# Substitutions in a minibinder against a universal stress protein

The starting design is a 74-residue minibinder that lies with one of its strands alongside a strand of its target, a nucleotide-binding universal stress protein of the UspA family from Pseudonocardiaceae.

Target sequence: MSEKPRIVVGIDKSPAARAALSWAVREARRTTTSVLAVSVCRLGFEAAHKEDLRAALDSLGSAADGVEVELRTPHGVPGPVLVELSEHAPCLVVGGTGHHKRDVVVFSSVTAYCLRHALCPVVVVPFDAEQHAGPLMLP

Starting design: GIQLLVLPDKFLFKVPSRNGLEVIVVIPSKYLSKEEQEILKKLYELHKTKNPGVAEGFTKEEEEFIKKVVYRFI

Modelled complex:
């Protein structure tokens, strides 16, 4: 079992979350580490969130081959839970919300919380097709 | 292009990742050397816009420095 800290990625149902998982898996392969994929849920919703995690991982197809990915569905408030789980991680990966108004990237409240409070580097991955990363804006 | 924002205890970057996709990377100051922090703060002051305070419009040499710092983490 790995003794090394793992890349932590926060996953919800949005397409941005799947882009974040893909980025995390690619980075873990490059750096020979593993991924902890986290979908924070309310009590009683563990099965649904686990299914979402499996679907996101399955959507990567063979790109995830050879990378160890643990799926976890902890309870709590997403931002604080992700920050806690990533305290000793090489980085925390989250998806951008993907909405742009006049070329400004708008962060979700979860992402904004992570940017303010995480103790490790944070990578925000936009969901890409038509999305343009506009000027950096502080939430 | 590459963007930089300096906060009291962290640095925010908009940079291309190795595959060309632009990502936002936030690095706590404690992960950077004092020299790196001082250079980034100088670049920020030289290039910050009047409006939101984001720095951009870096020279090619300045962009390479920023990438070298950020790519240690991504």
């Amino acid at each position: 079992m790995s003794e090394k800290p793992r890349i932590v990625v926060g996953i919800d149902k949005s397409p941005a979350a799947r882009a974040a998982l893909s980025w995390a898996v690619r980075e873990a392969r490059r750096t020979t580490t593993s991924v902890l994929a986290v979908s924070v849920c309310r009590l009683g919703f563990e099965a649904a969130h686990k299914e979402d995690l499996r679907a996101a991982l399955d959507s990567l197809g063979s790109a995830a081959d050879g990378v160890e990915v643990e799926l976890r569905t902890p309870h709590g408030v997403p931002g604080p839970v992700l920050v806690e789980l990533s305290e000793h991680a090489p980085c925390l990966v989250v998806g951008g919300t993907g909405h742009h108004k006049r070329d400004v990237v708008v962060f979700s409240s979860v992402t904004a919380y992570c940017l303010r409070h995480a103790l490790c580097p944070v990578v925000v991955v936009p969901f890409d097709a038509e999305q343009h990363a506009g000027p950096l804006m502080l939430p | 292009g590459i963007q930089l924002l300096v906060l009291p205890d962290k640095f925010l970057f908009k940079v291309p990742s190795r595959n060309g996709l632009e990502v936002i990377v936030v690095i706590p100051s404690k992960y950077l050397s004092k020299e790196e922090q001082e250079i980034l703060k100088k670049l920020y002051e030289l290039h910050k816009t009047k409006n939101p305070g984001v720095a951009e419009g870096f020279t090619k040499e300045e962009e390479e420095f920023i990438k070298k710092v950020v790519y240690r983490f991504i």

All structures here are predicted, and each effect on binding is computed from them rather than measured.

On the binder's third strand, I24 and V26 form backbone hydrogen bonds with target V124 and V122, while V23 and P28 rest against target V123 and P121. Binder Q3, L5, L7, L12 and K14 gather around L136 and L138 in the target's C-terminal tail. Binder R18 and I74 meet the target helix bearing W23 and R30. Each design below is compared with the parent sequence, the best found up to that point.

## Design 1: L7F and N19Y

The pair L7F and N19Y is predicted to be neutral. Binder F7 meets target L138 just as leucine does. Binder N19 only grazes target R26, whereas tyrosine lies against W23 and R26 and hydrogen-bonds to E27. The added contact brings no evident advantage, and the parent sequence stands.

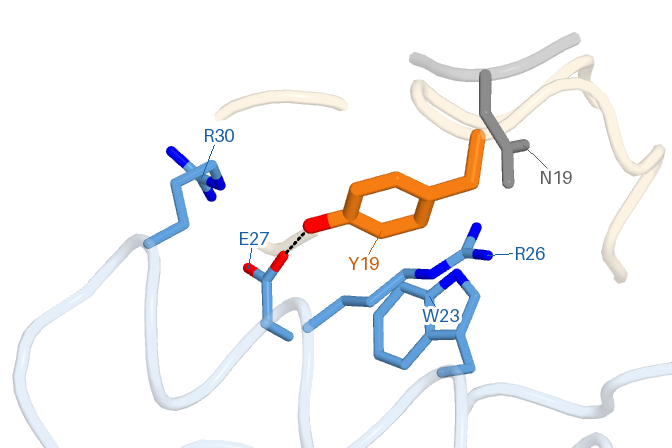
N19Y beside target W23, R26, E27 and R30, with the old side chain gray, the new one orange and target residues blue. Here and below, any dashes link polar atoms that lie close in one sampled model; only those that persist from model to model count as bonds in the text.

## Design 2: L4R and I74Y

With L4R and I74Y, predicted affinity falls. Binder Y74 keeps the isoleucine's contacts and adds target E27, but R4 loses the leucine's faint contact with target L136. The binder shifts, and its Q3 and I24 also leave L136. A looser hold on the tail may be the cost, though either substitution could cause it.

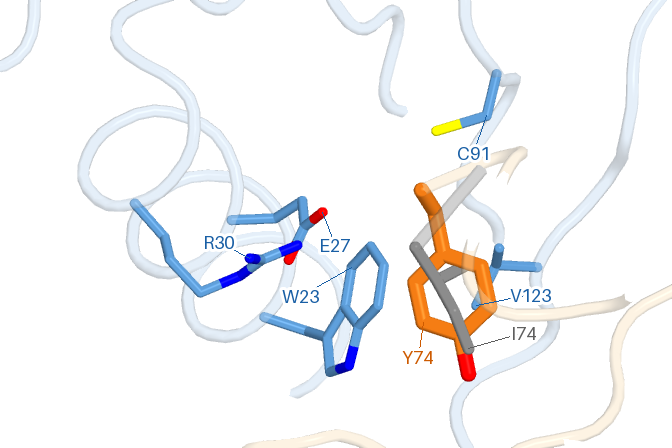
I74Y with target W23, E27, R30 and V123.

## Design 3: K10D and E22K

Combining K10D with E22K is predicted to be strongly deleterious. In the parent sequence, binder K10 hydrogen-bonds to the backbone of target R116, and binder E22 skims target P126. Aspartate cannot donate the lysine's bond, but the model finds no reliable placement for this design, so neither charge reversal can be singled out.

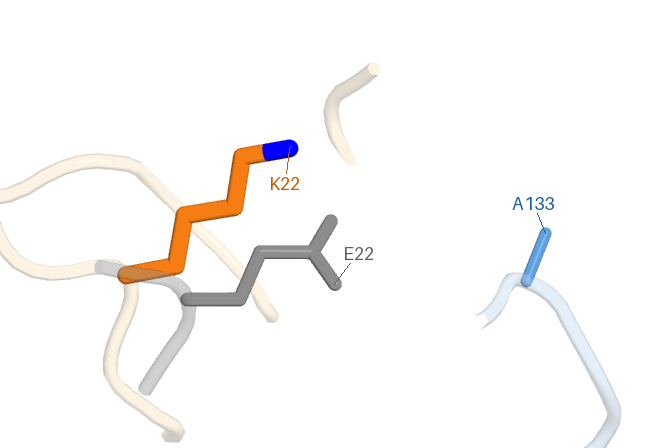
E22K near target A133.

## Design 4: R18P and I74V

A design carrying R18P and I74V is less likely to bind, by the model. Proline removes an unfavorable pairing of positive charges between binder R18 and target R30, but also gives up their contact. Binder V74 retains the isoleucine's partners. Lost surface contact or a stiffened loop may outweigh the relief from repulsion.

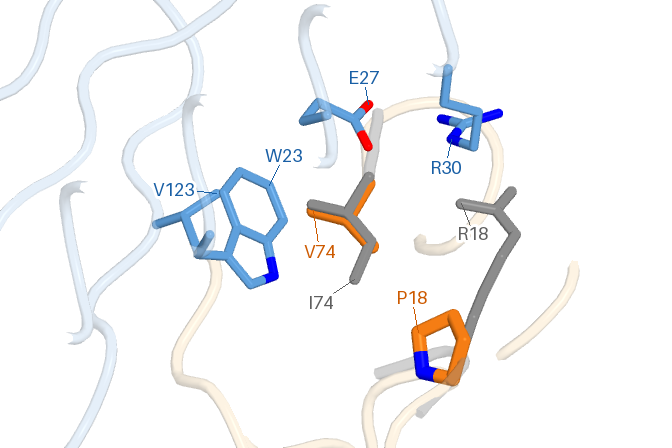
I74V and R18P with target W23, E27, R30 and V123.

## Design 5: R18S and I74L

Predicted affinity falls sharply with R18S and I74L. The short binder S18 leaves target R30 and scarcely reaches E27, while binder L74 still meets target W23 and R30. Other binder residues even gain contacts with target W23 and P135, so the contacts do not explain so large a fall.

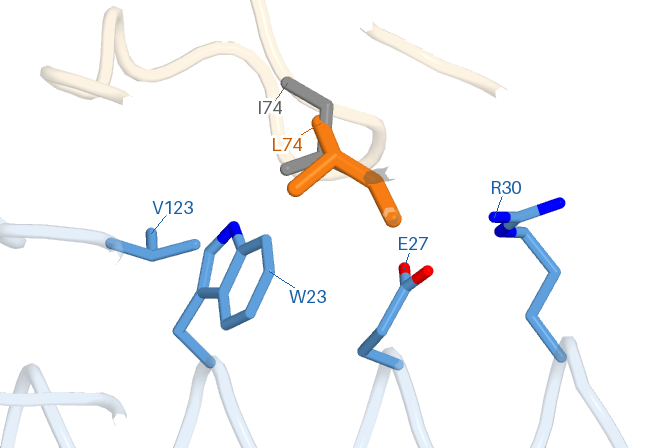
I74L among target W23, E27, R30 and V123.

## Design 6: L21M and I24R

Together, L21M and I24R are predicted to be deleterious. Binder M21 makes fuller contact with target P126 than leucine does. Binder R24 preserves the backbone bond to target V124 and still touches F107 and L136, but loses side-chain contact with V124. A charged group probably suits this hydrophobic patch poorly.

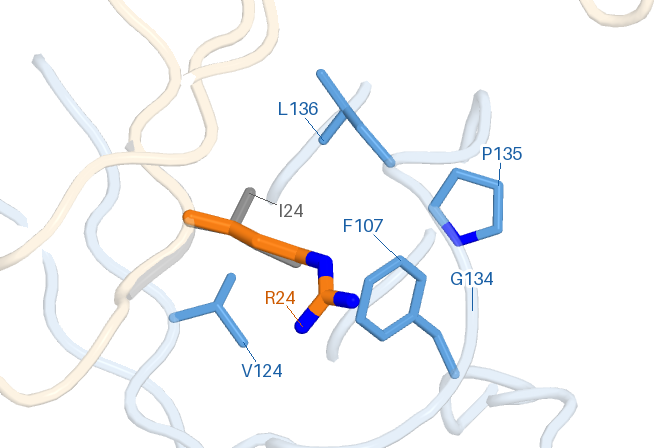
I24R with target F107, V124 and L136.

## Design 7: Y31K and F73K

Introducing Y31K and F73K is predicted to be beneficial, and this design becomes the parent sequence. Both original rings lean on target P121, and binder Y31 also hydrogen-bonds to the backbone of target L119. The lysines hardly engage this loop.

The benefit may arise elsewhere. Binder R18 gains a salt bridge with target E27, binder S17 a hydrogen bond to target W23, and binder V25 contact with target V123, although binder I74 loses its bond to target R30. Removing the rings perhaps lets the binder settle better against the helix.

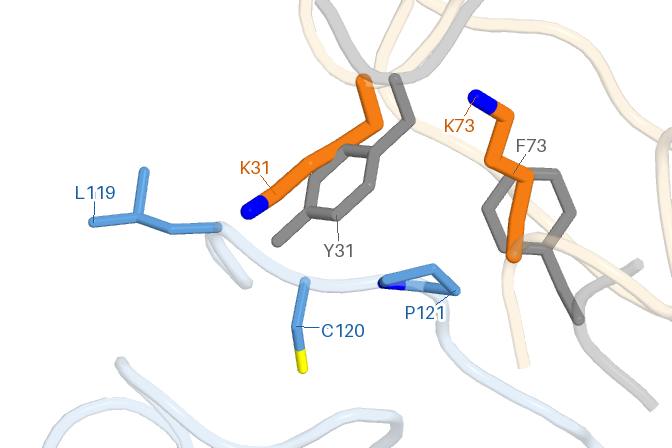
Y31K and F73K beside target L119, C120 and P121.

## Design 8: K14R and K30R

Predicted affinity holds steady with K14R and K30R, so neither is kept. Binder R14 stays against target L136, and its hydrogen bond moves from the backbone of target A133 to that of G134. Binder position 30, previously out of contact, just brushes target L119. Both substitutions preserve charge, consistent with so little change.

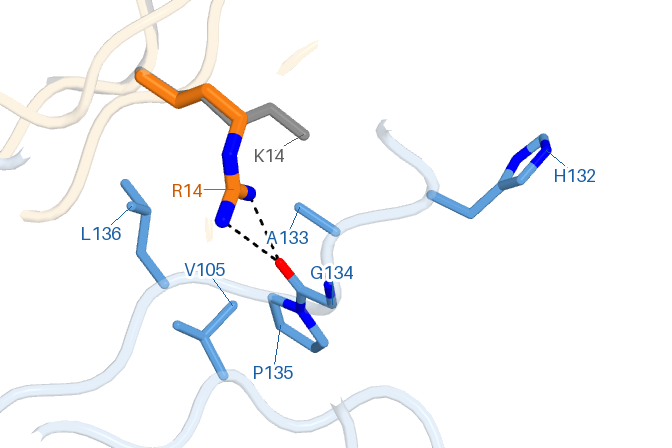
K14R alongside target A133, G134 and L136.

## Design 9: L7R and L21M

The substitutions L7R and L21M leave the design about as likely to bind, by the model, and are not carried forward. Binder L7 has no stable partner in this parent sequence, and arginine only grazes target L138. Binder position 21 trades target W23 for P126. This tolerance of M21 suggests, without proving, that I24R is the liability in design 6.

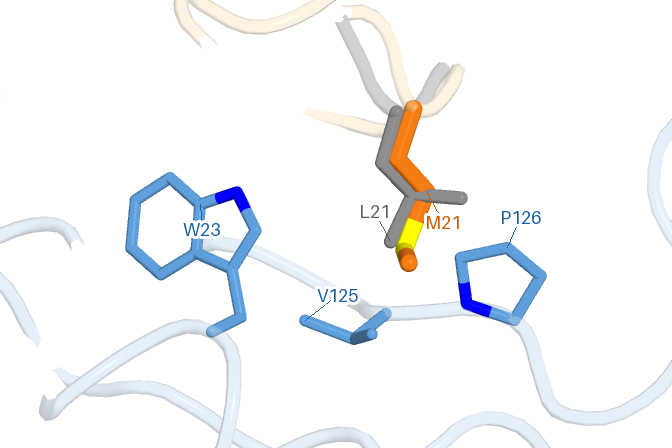
L21M with target W23, V125 and P126.

## Design 10: E22H and V26I

When E22H accompanies V26I, predicted affinity falls. Binder position 22 remains peripheral, and I26 keeps the valine's contact with target L115 and backbone bond to V122. The clearer losses are indirect: binder K14 no longer bonds to target A133, and binder S17 no longer nestles against target W23. Which substitution is responsible is unclear.

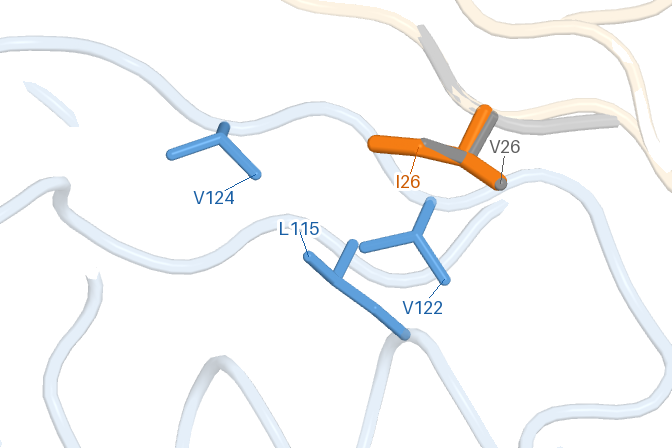
V26I near target L115, V122 and V124.

## Design 11: L4F and K31W

With L4F and K31W, the design is much less likely to bind, by the model. Binder F4, like leucine, scarcely meets target L136. Binder W31 puts a ring back against target C120 and P121, while binder Q3 and K14 lose contacts with the tail. Alongside design 7, this suggests that aromatic bulk at position 31 carries a cost elsewhere.

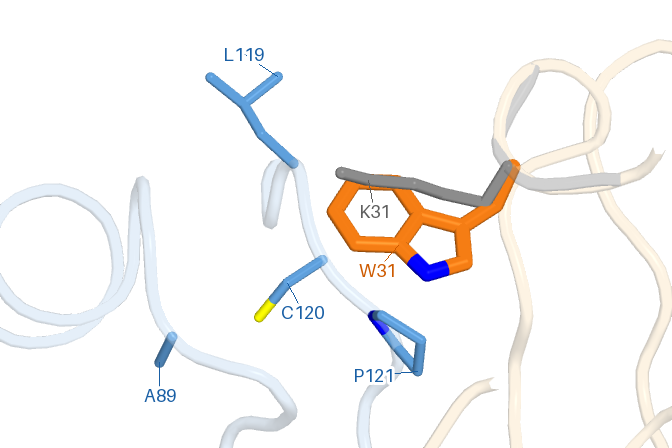
K31W beside target L119, C120 and P121.

## Design 12: R18K and V23I

The combination of R18K and V23I is predicted to be deleterious. Binder K18 lacks the arginine's salt bridge with target E27 and sits near the positive R30. Binder I23 keeps target W23 and V123 but loses V125. Both changes are conservative, yet each sacrifices an interaction that may depend on exact side-chain shape.

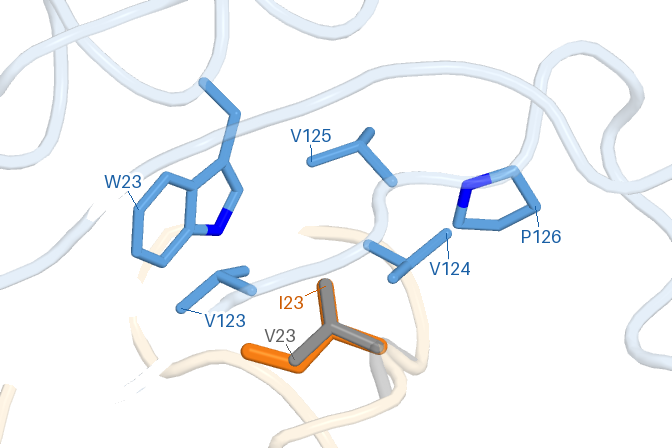
V23I with target W23, V123 and V125.

## Design 13: K10R and K14A

Pairing K10R with K14A is predicted to be neutral, leaving the parent sequence unchanged. Where binder K10 makes only glancing contact, arginine hydrogen-bonds to the backbone of target L115, R116 and A118, at the end of a helix. Binder A14 forfeits the lysine's hold on target A133 and L136. Gain and loss may cancel.

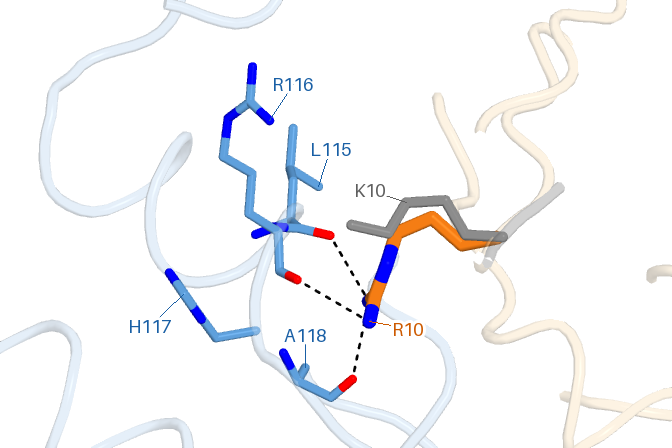
K10R beside target L115, R116 and A118.

## Design 14: R18Q and V26M

Predicted affinity rises with R18Q and V26M, which join K31 and K73 in the parent sequence. Binder Q18 replaces the salt bridge to target E27 with hydrogen bonds to R26 and E27, and lies against W23. A neutral amide plausibly suits a helix face bearing both charges.

Binder M26 keeps the backbone bond to target V122, and its longer, flexible side chain covers A118 and V122 as well as L115. Binder K10 also engages target R116. Either substitution, or both, may supply the benefit.

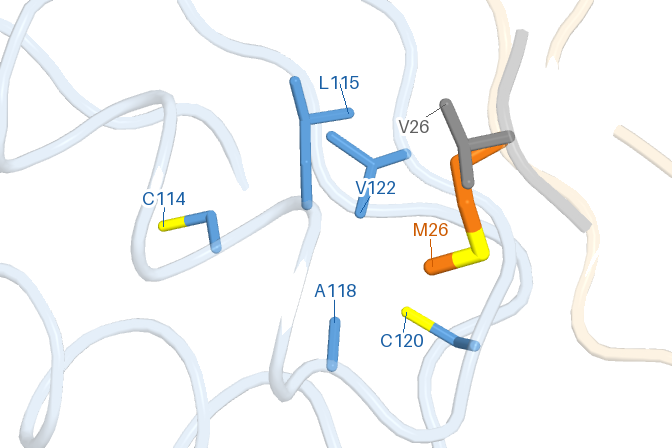
V26M among target L115, A118 and V122.

## Design 15: K14Y and I27M

For K14Y with I27M, predicted affinity falls steeply. In the parent sequence, binder K14 hydrogen-bonds to the backbone of target H132 and G134, while binder I27 only skims target P121. The new complex is too uncertain to interpret. Since alanine is tolerated at position 14 in design 13, losing the lysine alone seems an incomplete explanation.

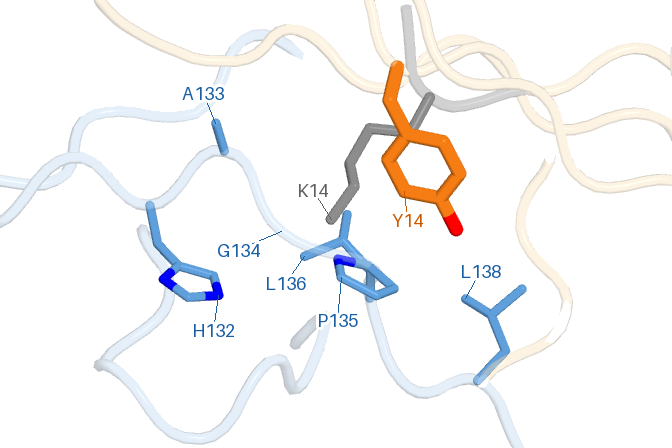
K14Y near target H132, G134 and L136.

## Design 16: Q18M and P28D

Substituting Q18M and P28D makes the design less likely to bind, by the model. Neither new residue holds a stable contact. Binder M18 cannot reproduce the glutamine's hydrogen bonds to target R26 and E27, and binder D28 abandons the proline's seat on target L119, C120 and P121. Each site appears to receive the opposite of the polarity it prefers.

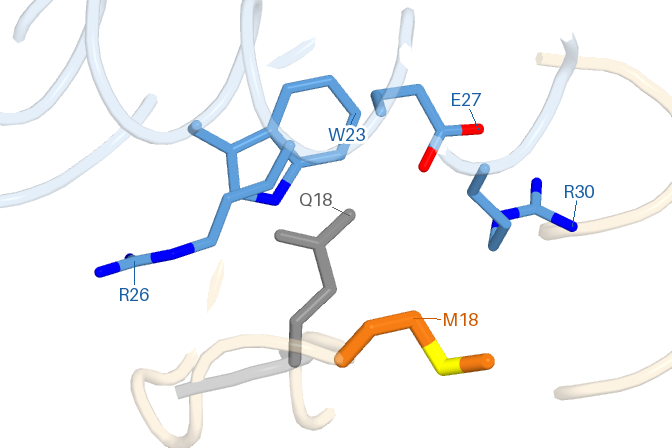
Q18M with target W23, R26, E27 and R30.

## Design 17: Q3M and L5I

The pair Q3M and L5I is predicted to be highly deleterious. In the parent sequence, binder Q3 hydrogen-bonds to the backbone of target L136, and binder L5 touches L136 and M137. Both replacements disengage, and binder L7 loses target L138. A new salt bridge between binder R72 and target E27 apparently cannot offset the first strand's release of the tail.

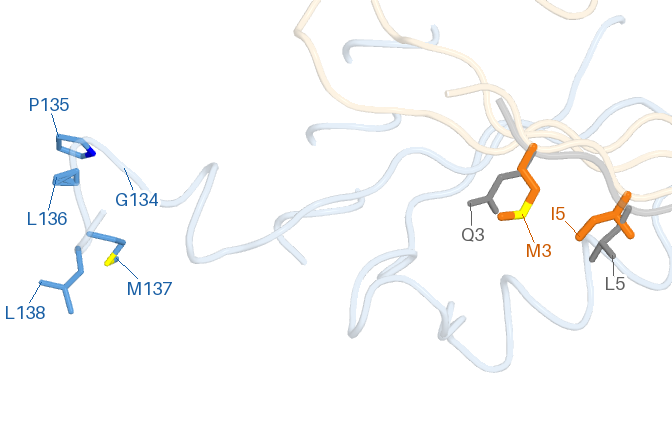
Q3M and L5I alongside target L136, M137 and L138.

## Design 18: K10F and V25T

A design with K10F and V25T is far less likely to bind, by the model. Phenylalanine cannot supply the hydrogen bond from binder K10 to the backbone of target R116, and threonine adds polarity where binder V25 brushes target V122 and V123. No dependable binding arrangement emerges, so both explanations remain tentative.

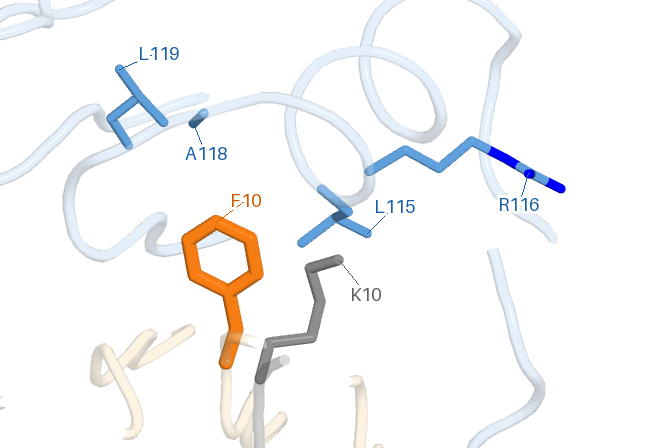
K10F laid onto the parent sequence's pose, with target L115, R116, A118 and L119.

## The final design

The best sequence overall is design 14, which carries R18Q, V26M, Y31K and F73K. Its complex is modelled with confidence, and its predicted affinity is far above that of the starting design.

Final sequence: GIQLLVLPDKFLFKVPSQNGLEVIVMIPSKKLSKEEQEILKKLYELHKTKNPGVAEGFTKEEEEFIKKVVYRKI

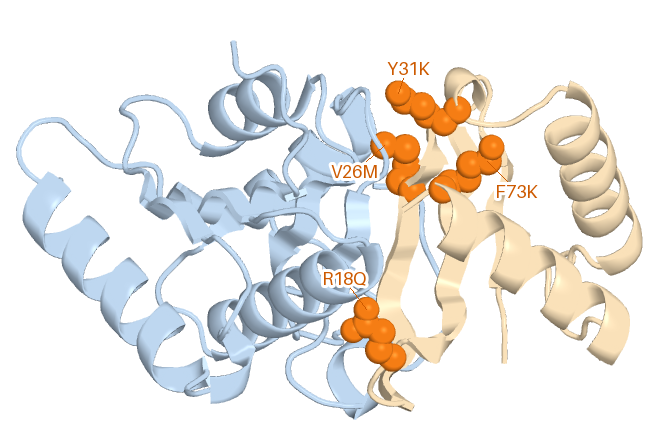
The whole final complex, with the target pale blue, the binder pale orange and side chains that differ from the start as orange spheres.

## What this target wants from a binder

The predictions favor a binder strand paired with target V122 and V124 and lined with nonpolar side chains: valine at binder position 23, isoleucine at 24, methionine at 26 and proline at 28. They also favor a hold on the target's tail around L136, supplied by binder Q3, L5 and their neighbors. Facing target W23, R26 and E27, neutral, hydrogen-bonding glutamine is preferred at binder position 18, with isoleucine at 74 also covering W23. Lysine or arginine at binder position 10 suits the backbone near target R116.

The predictions disfavor charge at binder positions 24 and 28, aromatic bulk at 31, and side chains unable to donate hydrogen bonds at 3, 10 and 18. Because every design changes two residues, these preferences are inferences. Added contact alone is a poor guide, since the model favors designs whose strand, tail and helix contacts fit together.